# Minibinder variants against a phage tail assembly protein

The target is a phage tail assembly protein from Bacillota.

Target sequence: MCLKPSGNKFKGGIERIMASEYLIEFKKPYTFESQEYKEIDLAGLESLTAKDLMDAEKQFAASGQVAAINEMSMGYVCIVAAKASKLPVEFFEKLPANEAIKVKNEVTGFFYL

Starting design, a 75-residue minibinder: SSRLEELLRELRRYARELPPDQRERVRRIFAEFDRRKKALRERYAGNPEAYEQQIESFERQELRQILKVFREALQ

Co-folded model of the target and the binder:
């Protein structure tokens, strides 16, 4: 049975909120390669495949990090976020620490839910 | 954090239109996170930077759990 709350406004409002579920709003505008970003969208996390994660692991390992590093390390998180957003990994590596922590919480939270 | 707070406020209003069982599930999630946020404020009273980091994480978790119920309602 399809449960339908009434009104186009209800459905449209919920869909708008769902579309922003993975938006991360920065406290201050972030400048990267002469462009200003007030937010980023990590909705692409939903579309990542096991191969994407394996490729991220290879890229992280190639950076010289040791195997004993937690798989949810900041370096790995930046690679995963880059794949999810189609932004360069340097975008995330150069974020202010407080904003990078938001990205890490989002990526790790996605994998453990 | 003010964006997440506004989104959650909108969802509280929309929850009133859910069928009773889904409305109750949403109410319980909001109540649980209200308790967690109160505890967080007490725990980090002397460390506002740590509080701000944790409160945003809690609000994102809350948003996801609430939206799971709404997603089911829209199917």
């Amino acid at each position: 049975m399809c449960l339908k709350p009434s009104g186009n406004k209800f459905k449209g409002g919920i869909e708008r909120i769902m579309a922003s579920e993975y938006l991360i709003e920065f406290k201050k505008p972030y400048t990267f390669e002469s462009q200003e970003y007030k937010e980023i969208d990590l909705a692409g996390l939903e579309s990542l495949t096991a191969k994407d994660l394996m490729d991220a692991e290879k890229q992280f390992a190639a950076s010289g990090q040791v195997a004993a590093i937690n798989e949810m390390s900041m370096g790995y998180v930046c690679i995963v976020a880059a794949k999810a957003s189609k932004l360069p990994v340097e975008f995330f590596e150069k974020l202010p620490a407080n904003e990078a922590i938001k990205v890490k919480n989002e990526v790790t939270g996605f994998f453990y839910l | 954090s003010s964006r997440l707070e506004e989104l959650l406020r909108e969802l509280r209003r929309y929850a009133r239109e859910l069928p009773p069982d889904q409305r109750e599930r949403v109410r319980r999630i909001f109540a649980e996170f209200d308790r967690r946020k109160k505890a967080l404020r007490e725990r980090y009273a002397g460390n506002p930077e740590a509080y701000e980091q944790q409160i945003e994480s809690f609000e994102r978790q809350e948003l996801r759990q609430i939206l799971k119920v709404f997603r089911e309602a829209l199917q």

Every structure and every verdict on binding below comes out of computation, not the bench.

1. For E17A/R71K, binding to the target is predicted to be steady, so the working design stays as it is. E17 sits on the binder's first helix and lies against the target's F10; A17 still reaches F10 and also touches L3. R71, on the third helix, rests on the target's M18 and forms a salt bridge with E21, and K71 does both. The likely reason for the even result is that lysine keeps the positive charge that E21 pairs with, while F10 loses little when a carboxylate gives way to a small nonpolar side chain.

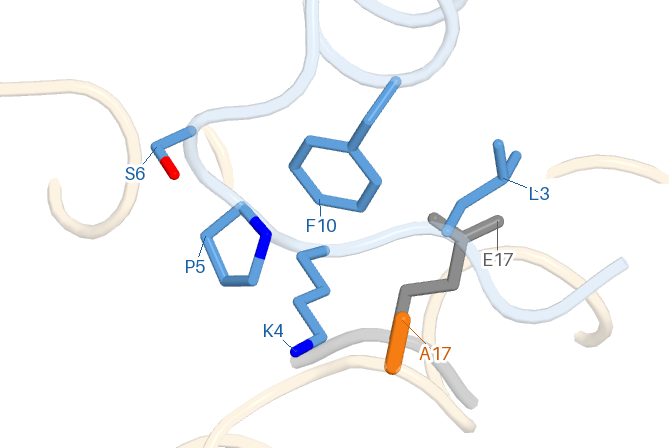
Close-up of E17A near the target's L3 and F10, with the old side chain in gray, the new one in orange and the target's residues in blue. Dashes in these pictures mark polar contacts in a single prediction; a bond that most other predictions lack is treated as absent in the text.

2. Provided S57W/R60N is present, the binder's hold on the target is predicted to hold, and neither edit is carried forward. Both positions are on the third helix. S57 only grazes the target's N105, whereas W57 lies firmly against it. R60 does much more: its side chain hydrogen-bonds to the backbone of E21 and L23, rests on I24 and pairs with E106. N60 keeps none of this, though the binder's R3 picks up a hydrogen bond to the backbone of S20. The new tryptophan contact may offset the lost arginine contacts, but the pair doesn't separate the two effects.

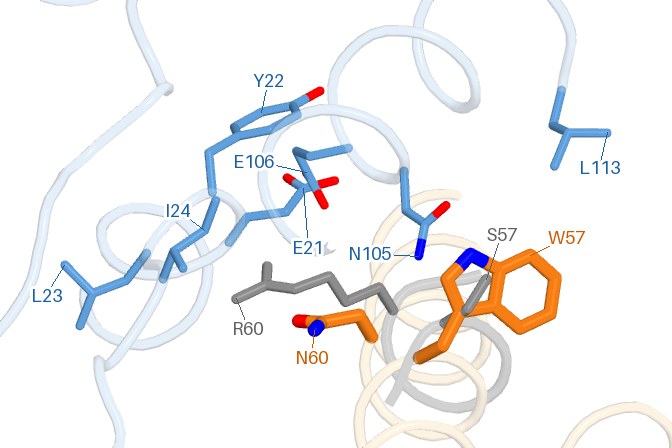
Close-up of R60N and S57W, with target residues including L23, I24, N105 and E106.

3. Should E17Y/E56V/S57A be made, recognition of the target is predicted to deteriorate, and the working design is kept. Y17, on the first helix, covers more of the target than E17 did, reaching K4 and P5 as well as F10. The third helix loses ground: E56 has a salt bridge with the target's K102 and V56 has no lasting contact, while A57 gives up the light touch on N105. A plausible reason is that valine can't answer the charge on K102, though three edits arrive together and the share of each is unknown.

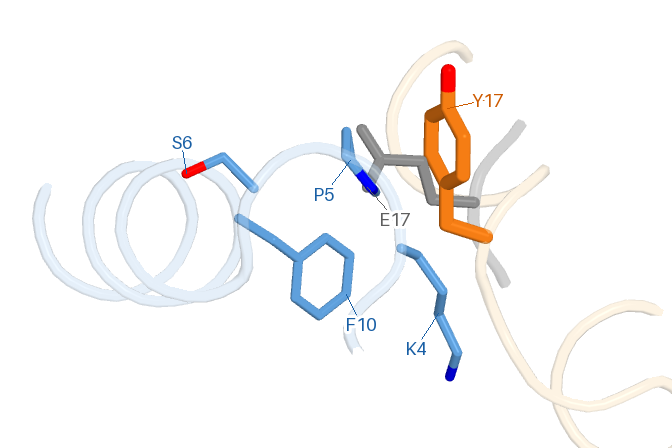
Close-up of E17Y beside the target's K4, P5 and F10.

4. Let's talk about Q53L/R64K. It is predicted to help binding to the target, and both edits are carried forward. Both are on the third helix. Q53 brushes the target's I101; L53 makes similarly light contact with N98, I101 and K102. R64 has a salt bridge with E106, and K64 keeps it while adding a second with E21 and resting against that residue. A lysine placed between two acidic residues is a reasonable explanation for the gain, with leucine near I101 perhaps contributing. The pair doesn't show which matters more.

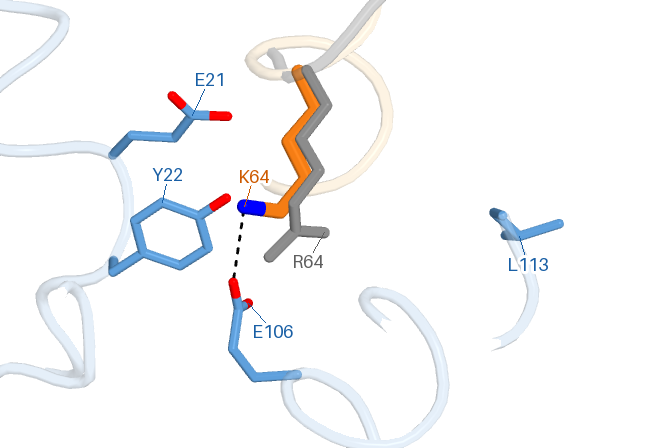
Close-up of R64K near the target's E21 and E106.

5. For R3M/R27A, binding to the target is predicted to be steady, and the working design doesn't change. R3, near the start of the first helix, lies over the target's L23 and E25 and forms a salt bridge with E25. M3 keeps the contact with both residues but, being uncharged, not the salt bridge. R27, on the second helix, has no lasting contact with the target, and neither does A27. The binder's E56 also loses its salt bridge with K102 in this model. The retained contact at L23 may be what limits the cost.

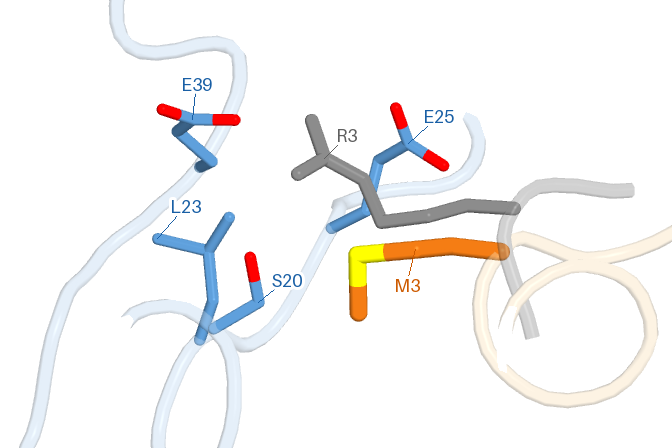
Close-up of R3M over the target's L23 and E25.

6. Provided L11A/L53A is present, the binder's hold on the target is predicted to loosen, so both leucines stay. L11, on the first helix, sits against the target's I17, and A11 only skims it. L53, on the third helix, has light contacts with N98, I101 and K102, and A53 has none that last. Two neighbors on the third helix also slip, K64 from E21 and F70 from F10. Alanine is probably too small to fill the nonpolar space that leucine occupies, though the loss can't be divided between the two sites.

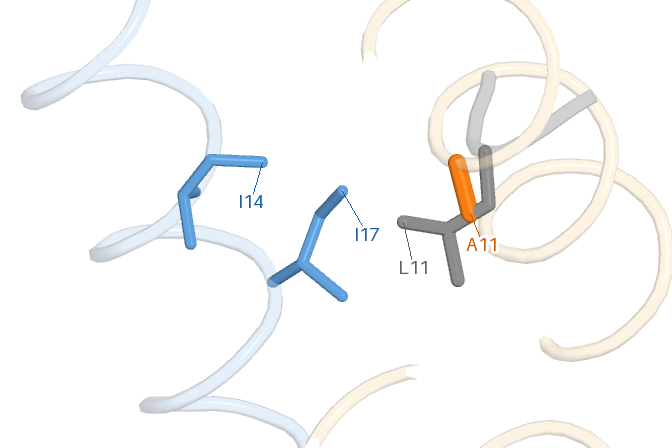
Close-up of L11A facing the target's I14 and I17.

7. Should L7M/L67A be made, recognition of the target is predicted to deteriorate, and neither edit is kept. M7, on the first helix, still rests on the target's I17 and adds S20. On the third helix, L67 covers I17, M18 and E21, while A67 touches only M18. The binder's L63 gains contact with E21, but R60 loses its hydrogen bond to that residue's backbone. The lost nonpolar cover at 67 is the likelier source of the drop, since M7 gives up no contact, but the two edits are never tested apart.

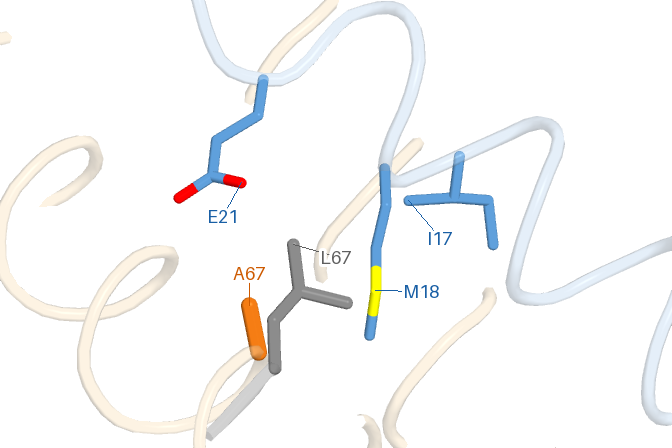
Close-up of L67A with the target's I17, M18 and E21.

8. Let's talk about K64R/L67R. It is predicted to hurt binding to the target, and badly; the working design stands. In that design, K64 pairs with the target's E21 and E106, and L67 lies on I17, M18 and E21. With both arginines in place, the model no longer settles on a reliable way for the two proteins to meet, so no new contacts can be read. Arginine at 64 is what the starting design carries, which makes L67R the more likely culprit: it puts a charge where a nonpolar side chain had met I17 and M18.

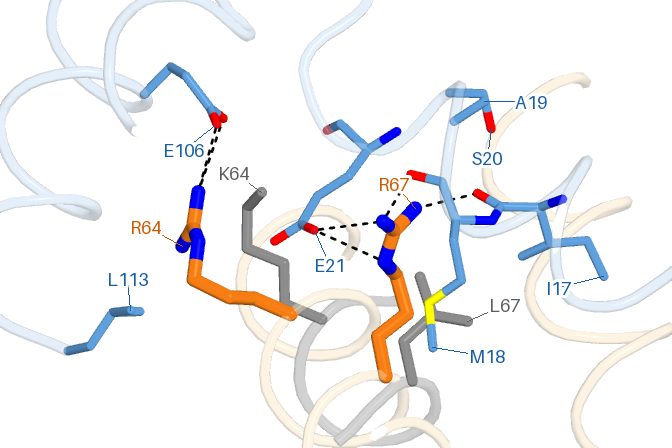
Close-up of L67R and K64R, with target residues including I17, M18, E21 and E106.

9. For L11F/L18S, binding to the target is predicted to be far lower, and the working design is kept. L11 rests on the target's I17 from the first helix. L18, in the loop that follows that helix, makes only slight contact with F10. The modelled complex loses its definition with both edits present, so the contacts can't say what F11 or S18 does. Phenylalanine may be too bulky for the space at 11, and serine trades a nonpolar side chain for a polar one, but the blame can't be assigned.

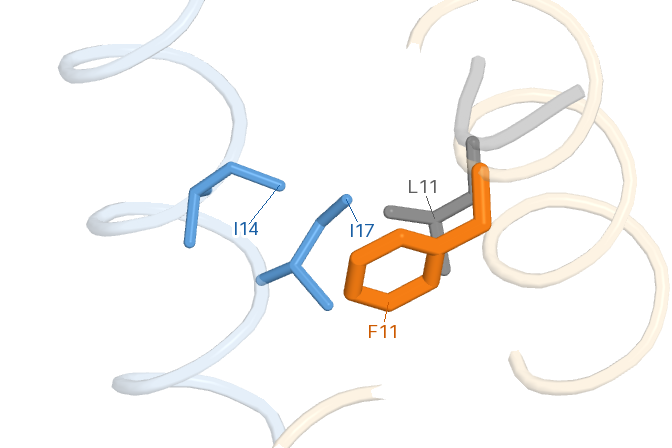
Close-up of L11F near the target's I14 and I17.

10. Provided L7N/I55L/L74M is present, the binder's hold on the target is predicted to tighten, and all three edits join the working design. N7, on the first helix, stays against the target's I17 and gains a hydrogen bond to S20. On the third helix, position 55 has no lasting target contact before or after, and M74 swaps L74's contacts with F10, K11 and I14 for L3 and I14. E10 loses its salt bridge with R16, and F70 lets go of F10. The polar match between N7 and S20 is one plausible source of the gain, though no variant isolates it.

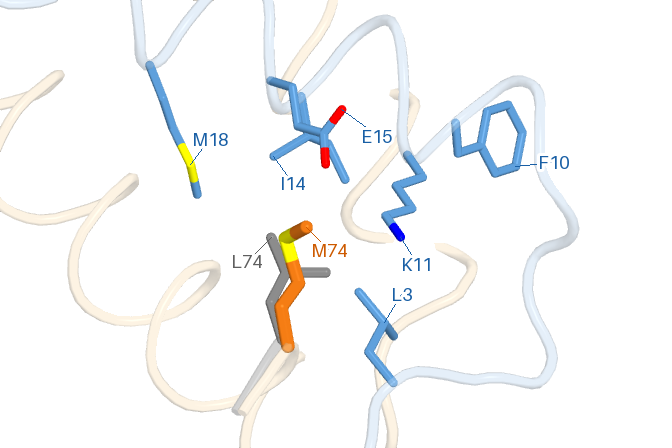
Close-up of L74M, with target residues including L3, F10, K11 and I14.

11. Should L53R/L67V be made, recognition of the target is predicted to deteriorate, and the two leucines remain. Both sites are on the third helix. L53 now sits against the target's I101, and R53 only grazes N98. L67 covers I17, M18 and E21, and V67 keeps just M18. Some polar contacts appear, N7 to R16 and K64 to the backbone of E21, while R71 moves off M18. The new hydrogen bonds evidently don't make up for the nonpolar contact lost, whichever edit costs more.

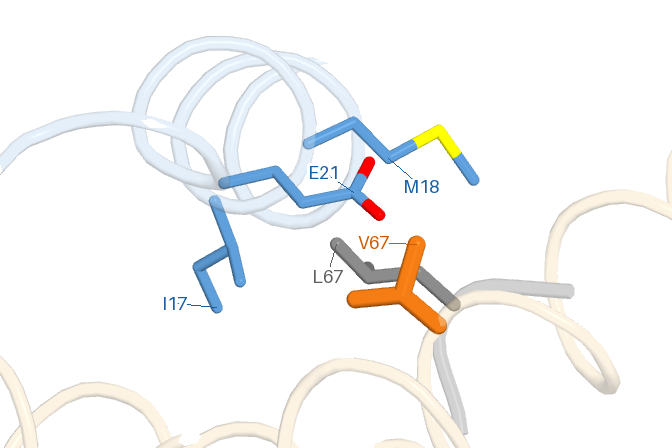
Close-up of L67V with the target's I17, M18 and E21.

12. Let's talk about Y14L/L67Y/A73F. It is predicted to hurt binding to the target by a wide margin, and none of it is carried forward. On the first helix, L14 touches the same target residues as Y14: F10, G13 and I14. On the third, Y67 keeps M18 and E21 but loses I17, and F73 trades slight contact with C2 and L3 for a firm one with F10. E10 and F70 even gain contacts, with I17 and F10. The contact list doesn't explain so large a drop.

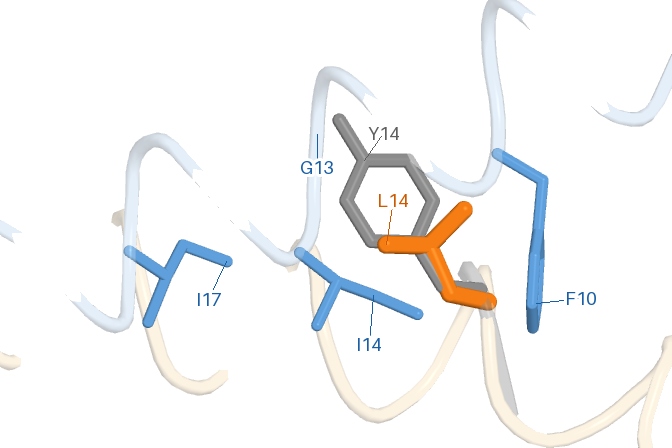
Close-up of Y14L with the target's F10, G13, I14 and I17.

13. For R3M/E56L/F70W, binding to the target is predicted to be lower, and the working design stays put. R3 now forms its salt bridge with the target's E39; M3 loses that and touches S20, L23 and E25. On the third helix, L56 still lies on K102 but without the salt bridge that E56 made, and W70 stays on I14 as F70 did. M74 loses its own contact with I14, while E10 regains a salt bridge with R16. Losing two charge pairs at once is a fair explanation, but the trio can't be split.

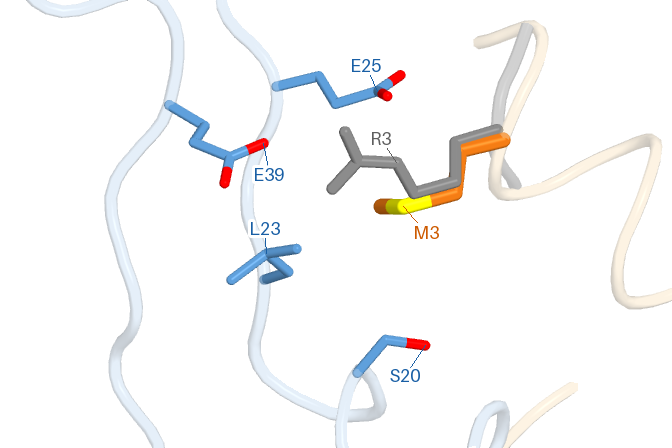
Close-up of R3M, with the target's S20, L23, E25 and E39.

14. Provided L11Y/R60N is present, the binder's hold on the target is predicted to loosen severely, and both edits are dropped. Y11 gains on paper, touching the target's I14 and I17 and hydrogen-bonding to the backbone of I14. N60 hydrogen-bonds to E106 but loses R60's bond to the backbone of L23 and its contact with I24. Around them, N7 loses S20 and L67 loses I17. The larger, more polar tyrosine may disturb the nonpolar packing near I17, though R60N could share the blame.

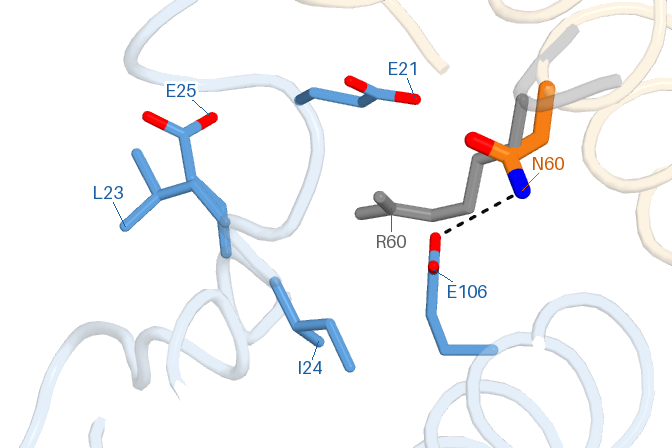
Close-up of R60N, with target residues including L23, I24 and E106.

15. Should E56D/S57W be made, recognition of the target is predicted to improve, and both edits are carried forward. They are neighbors on the third helix. D56 still rests on the target's K102, though the salt bridge that E56 made is gone. W57 turns S57's slight touch on N105 into a firm contact, and the binder's L53 adds N98 to its contacts. The broad surface of tryptophan against N105 is the likelier reason for the gain, but E56D is never tried without it.

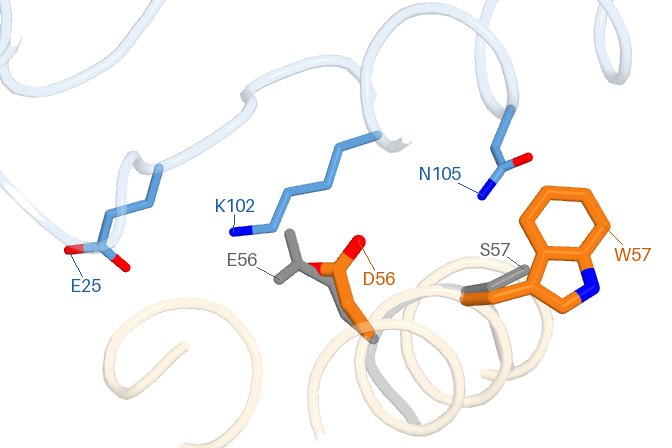
Close-up of E56D and S57W with the target's K102 and N105.

16. Let's talk about S1D/D56I. It is predicted to hurt binding to the target, so S1 and D56 stay. S1, at the binder's flexible start, hydrogen-bonds to the target's E25, and D1 has no lasting contact. D56 lies against K102, and I56 hardly meets it. R3 gains a salt bridge with E25, and R60 gains a hydrogen bond to the backbone of E21 but loses I24. Both edits run against the local charge, one placing an acid near E25 and the other removing an acid near K102. Either could be responsible.

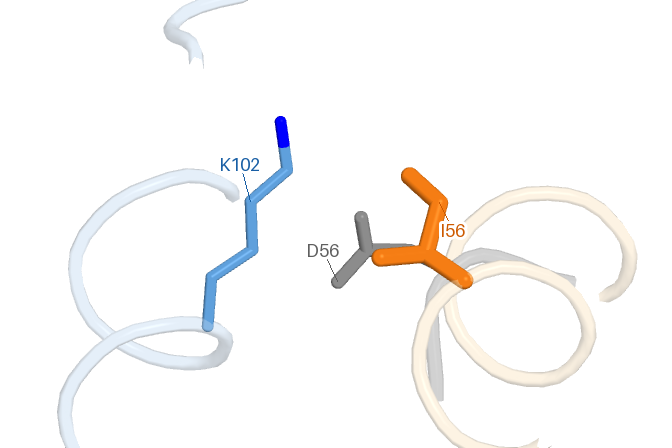
Close-up of D56I beside the target's K102.

17. For Q22L/A73G, binding to the target is predicted to be steady, and the working design is unchanged. Q22, on the second helix, just reaches the target's M1, and A73, near the end of the third, just reaches M1 and L3. Neither L22 nor G73 keeps a lasting contact. Such slight contacts probably contribute little, which would fit the even result.

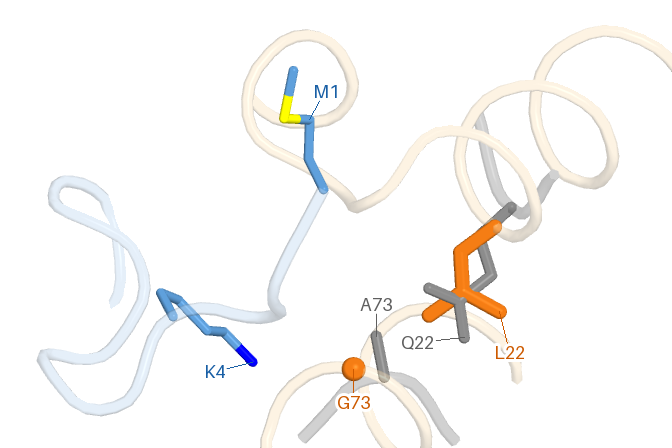
Close-up of A73G and Q22L near the target's M1 and K4.

18. Provided S1Q/N7R/Y14L is present, the binder's hold on the target is predicted to loosen, and the working design is kept. Q1 loses S1's hydrogen bond to the target's E25. R7 looks busier than N7, touching I17 and S20, hydrogen-bonding to S20 and pairing with E25. L14 again meets F10, G13 and I14, just as Y14 does. R3 and E10 gain contacts too. More contacts come with a weaker prediction here, and the list doesn't say why.

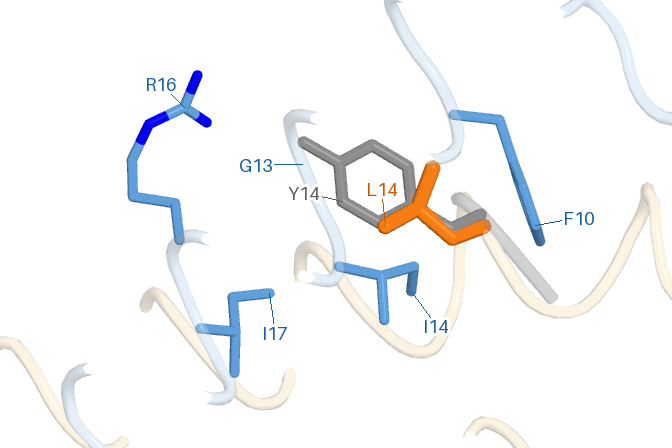
Close-up of Y14L, with target residues including F10, G13, I14 and I17.

19. Should L63Y/L67R/R71K be made, recognition of the target is predicted to deteriorate sharply, and none of the three is kept. All are on the third helix. L63 lightly touches the target's I17 and E21, L67 covers I17, M18 and E21, and R71 rests on M18 and pairs with E21. With the edits in, the model again fails to place the binder reliably. A charged side chain at 67, facing I17 and M18, is a likely cause, though L63Y may add to it.

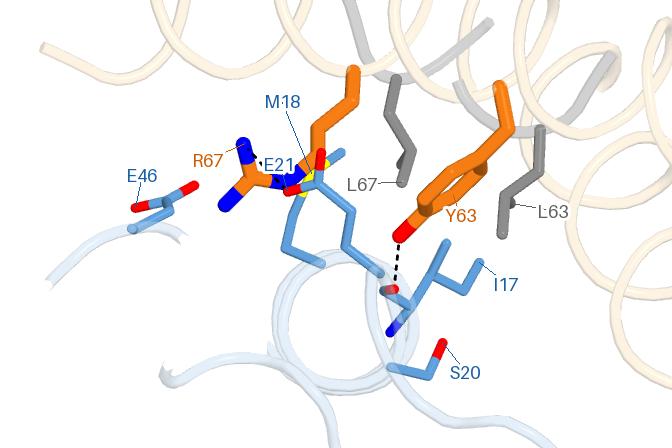
Close-up of L67R and L63Y, with target residues including I17, M18 and E21.

The overall best is the working design as it stands after E56D/S57W. It differs from the starting design by Q53L, R64K, L7N, I55L, L74M, E56D and S57W, and is predicted to bind far better.

Final design: SSRLEENLRELRRYARELPPDQRERVRRIFAEFDRRKKALRERYAGNPEAYELQLDWFERQELKQILKVFREAMQ

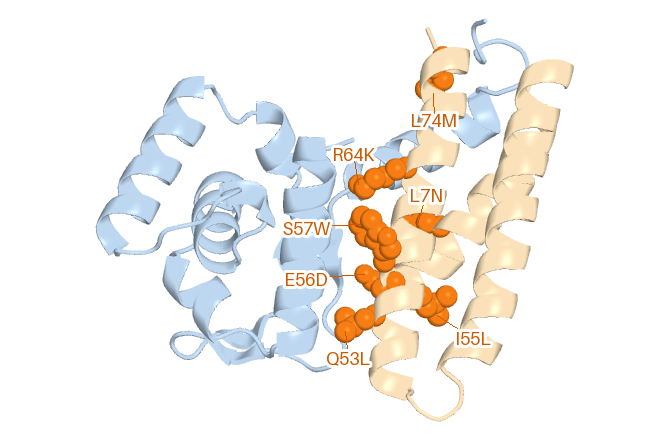
The whole final complex, with the target in pale blue, the binder in pale orange and the side chains that differ from the start as orange spheres.

What this target wants from a binder

The predictions favor a nonpolar center with charged and polar contacts around it. Leucine at 67, over the target's I17, M18 and E21, has the most consistent support: alanine, valine, tyrosine and arginine there all come with weaker predictions, and arginine with severe ones, though always alongside other edits. Leucine at 11, against I17, is favored over alanine, phenylalanine and tyrosine with the same caveat. Y14 is best left alone, since both sets containing Y14L do worse, even though its contacts barely change.

Along the third helix, the predictions favor leucine at 53, near N98 and I101, over alanine or arginine, and an acid at 56, beside K102, over valine, leucine or isoleucine. Tryptophan at 57 suits N105, with a gain beside E56D and an even result beside R60N. Positive side chains fit at 64 and 71, where the target offers E21 and E106. R60 has a wide set of contacts, but R60N is predicted to be neutral in one pair and very costly in another, so its worth remains open.

On the first helix, asparagine at 7, touching I17 and S20, belongs to a set predicted to improve binding, while arginine there belongs to one that weakens it. R3 can pair with E25 or E39, but its replacement by methionine gives mixed results. Positions 22 and 27 look tolerant, as does 73 for a small side chain.

What to avoid, on these predictions, is a charge at 67, a bulky aromatic at 11 and a nonpolar side chain at 56. A longer list of contacts is also a poor guide by itself: several variants gain contacts and are still predicted to bind less well.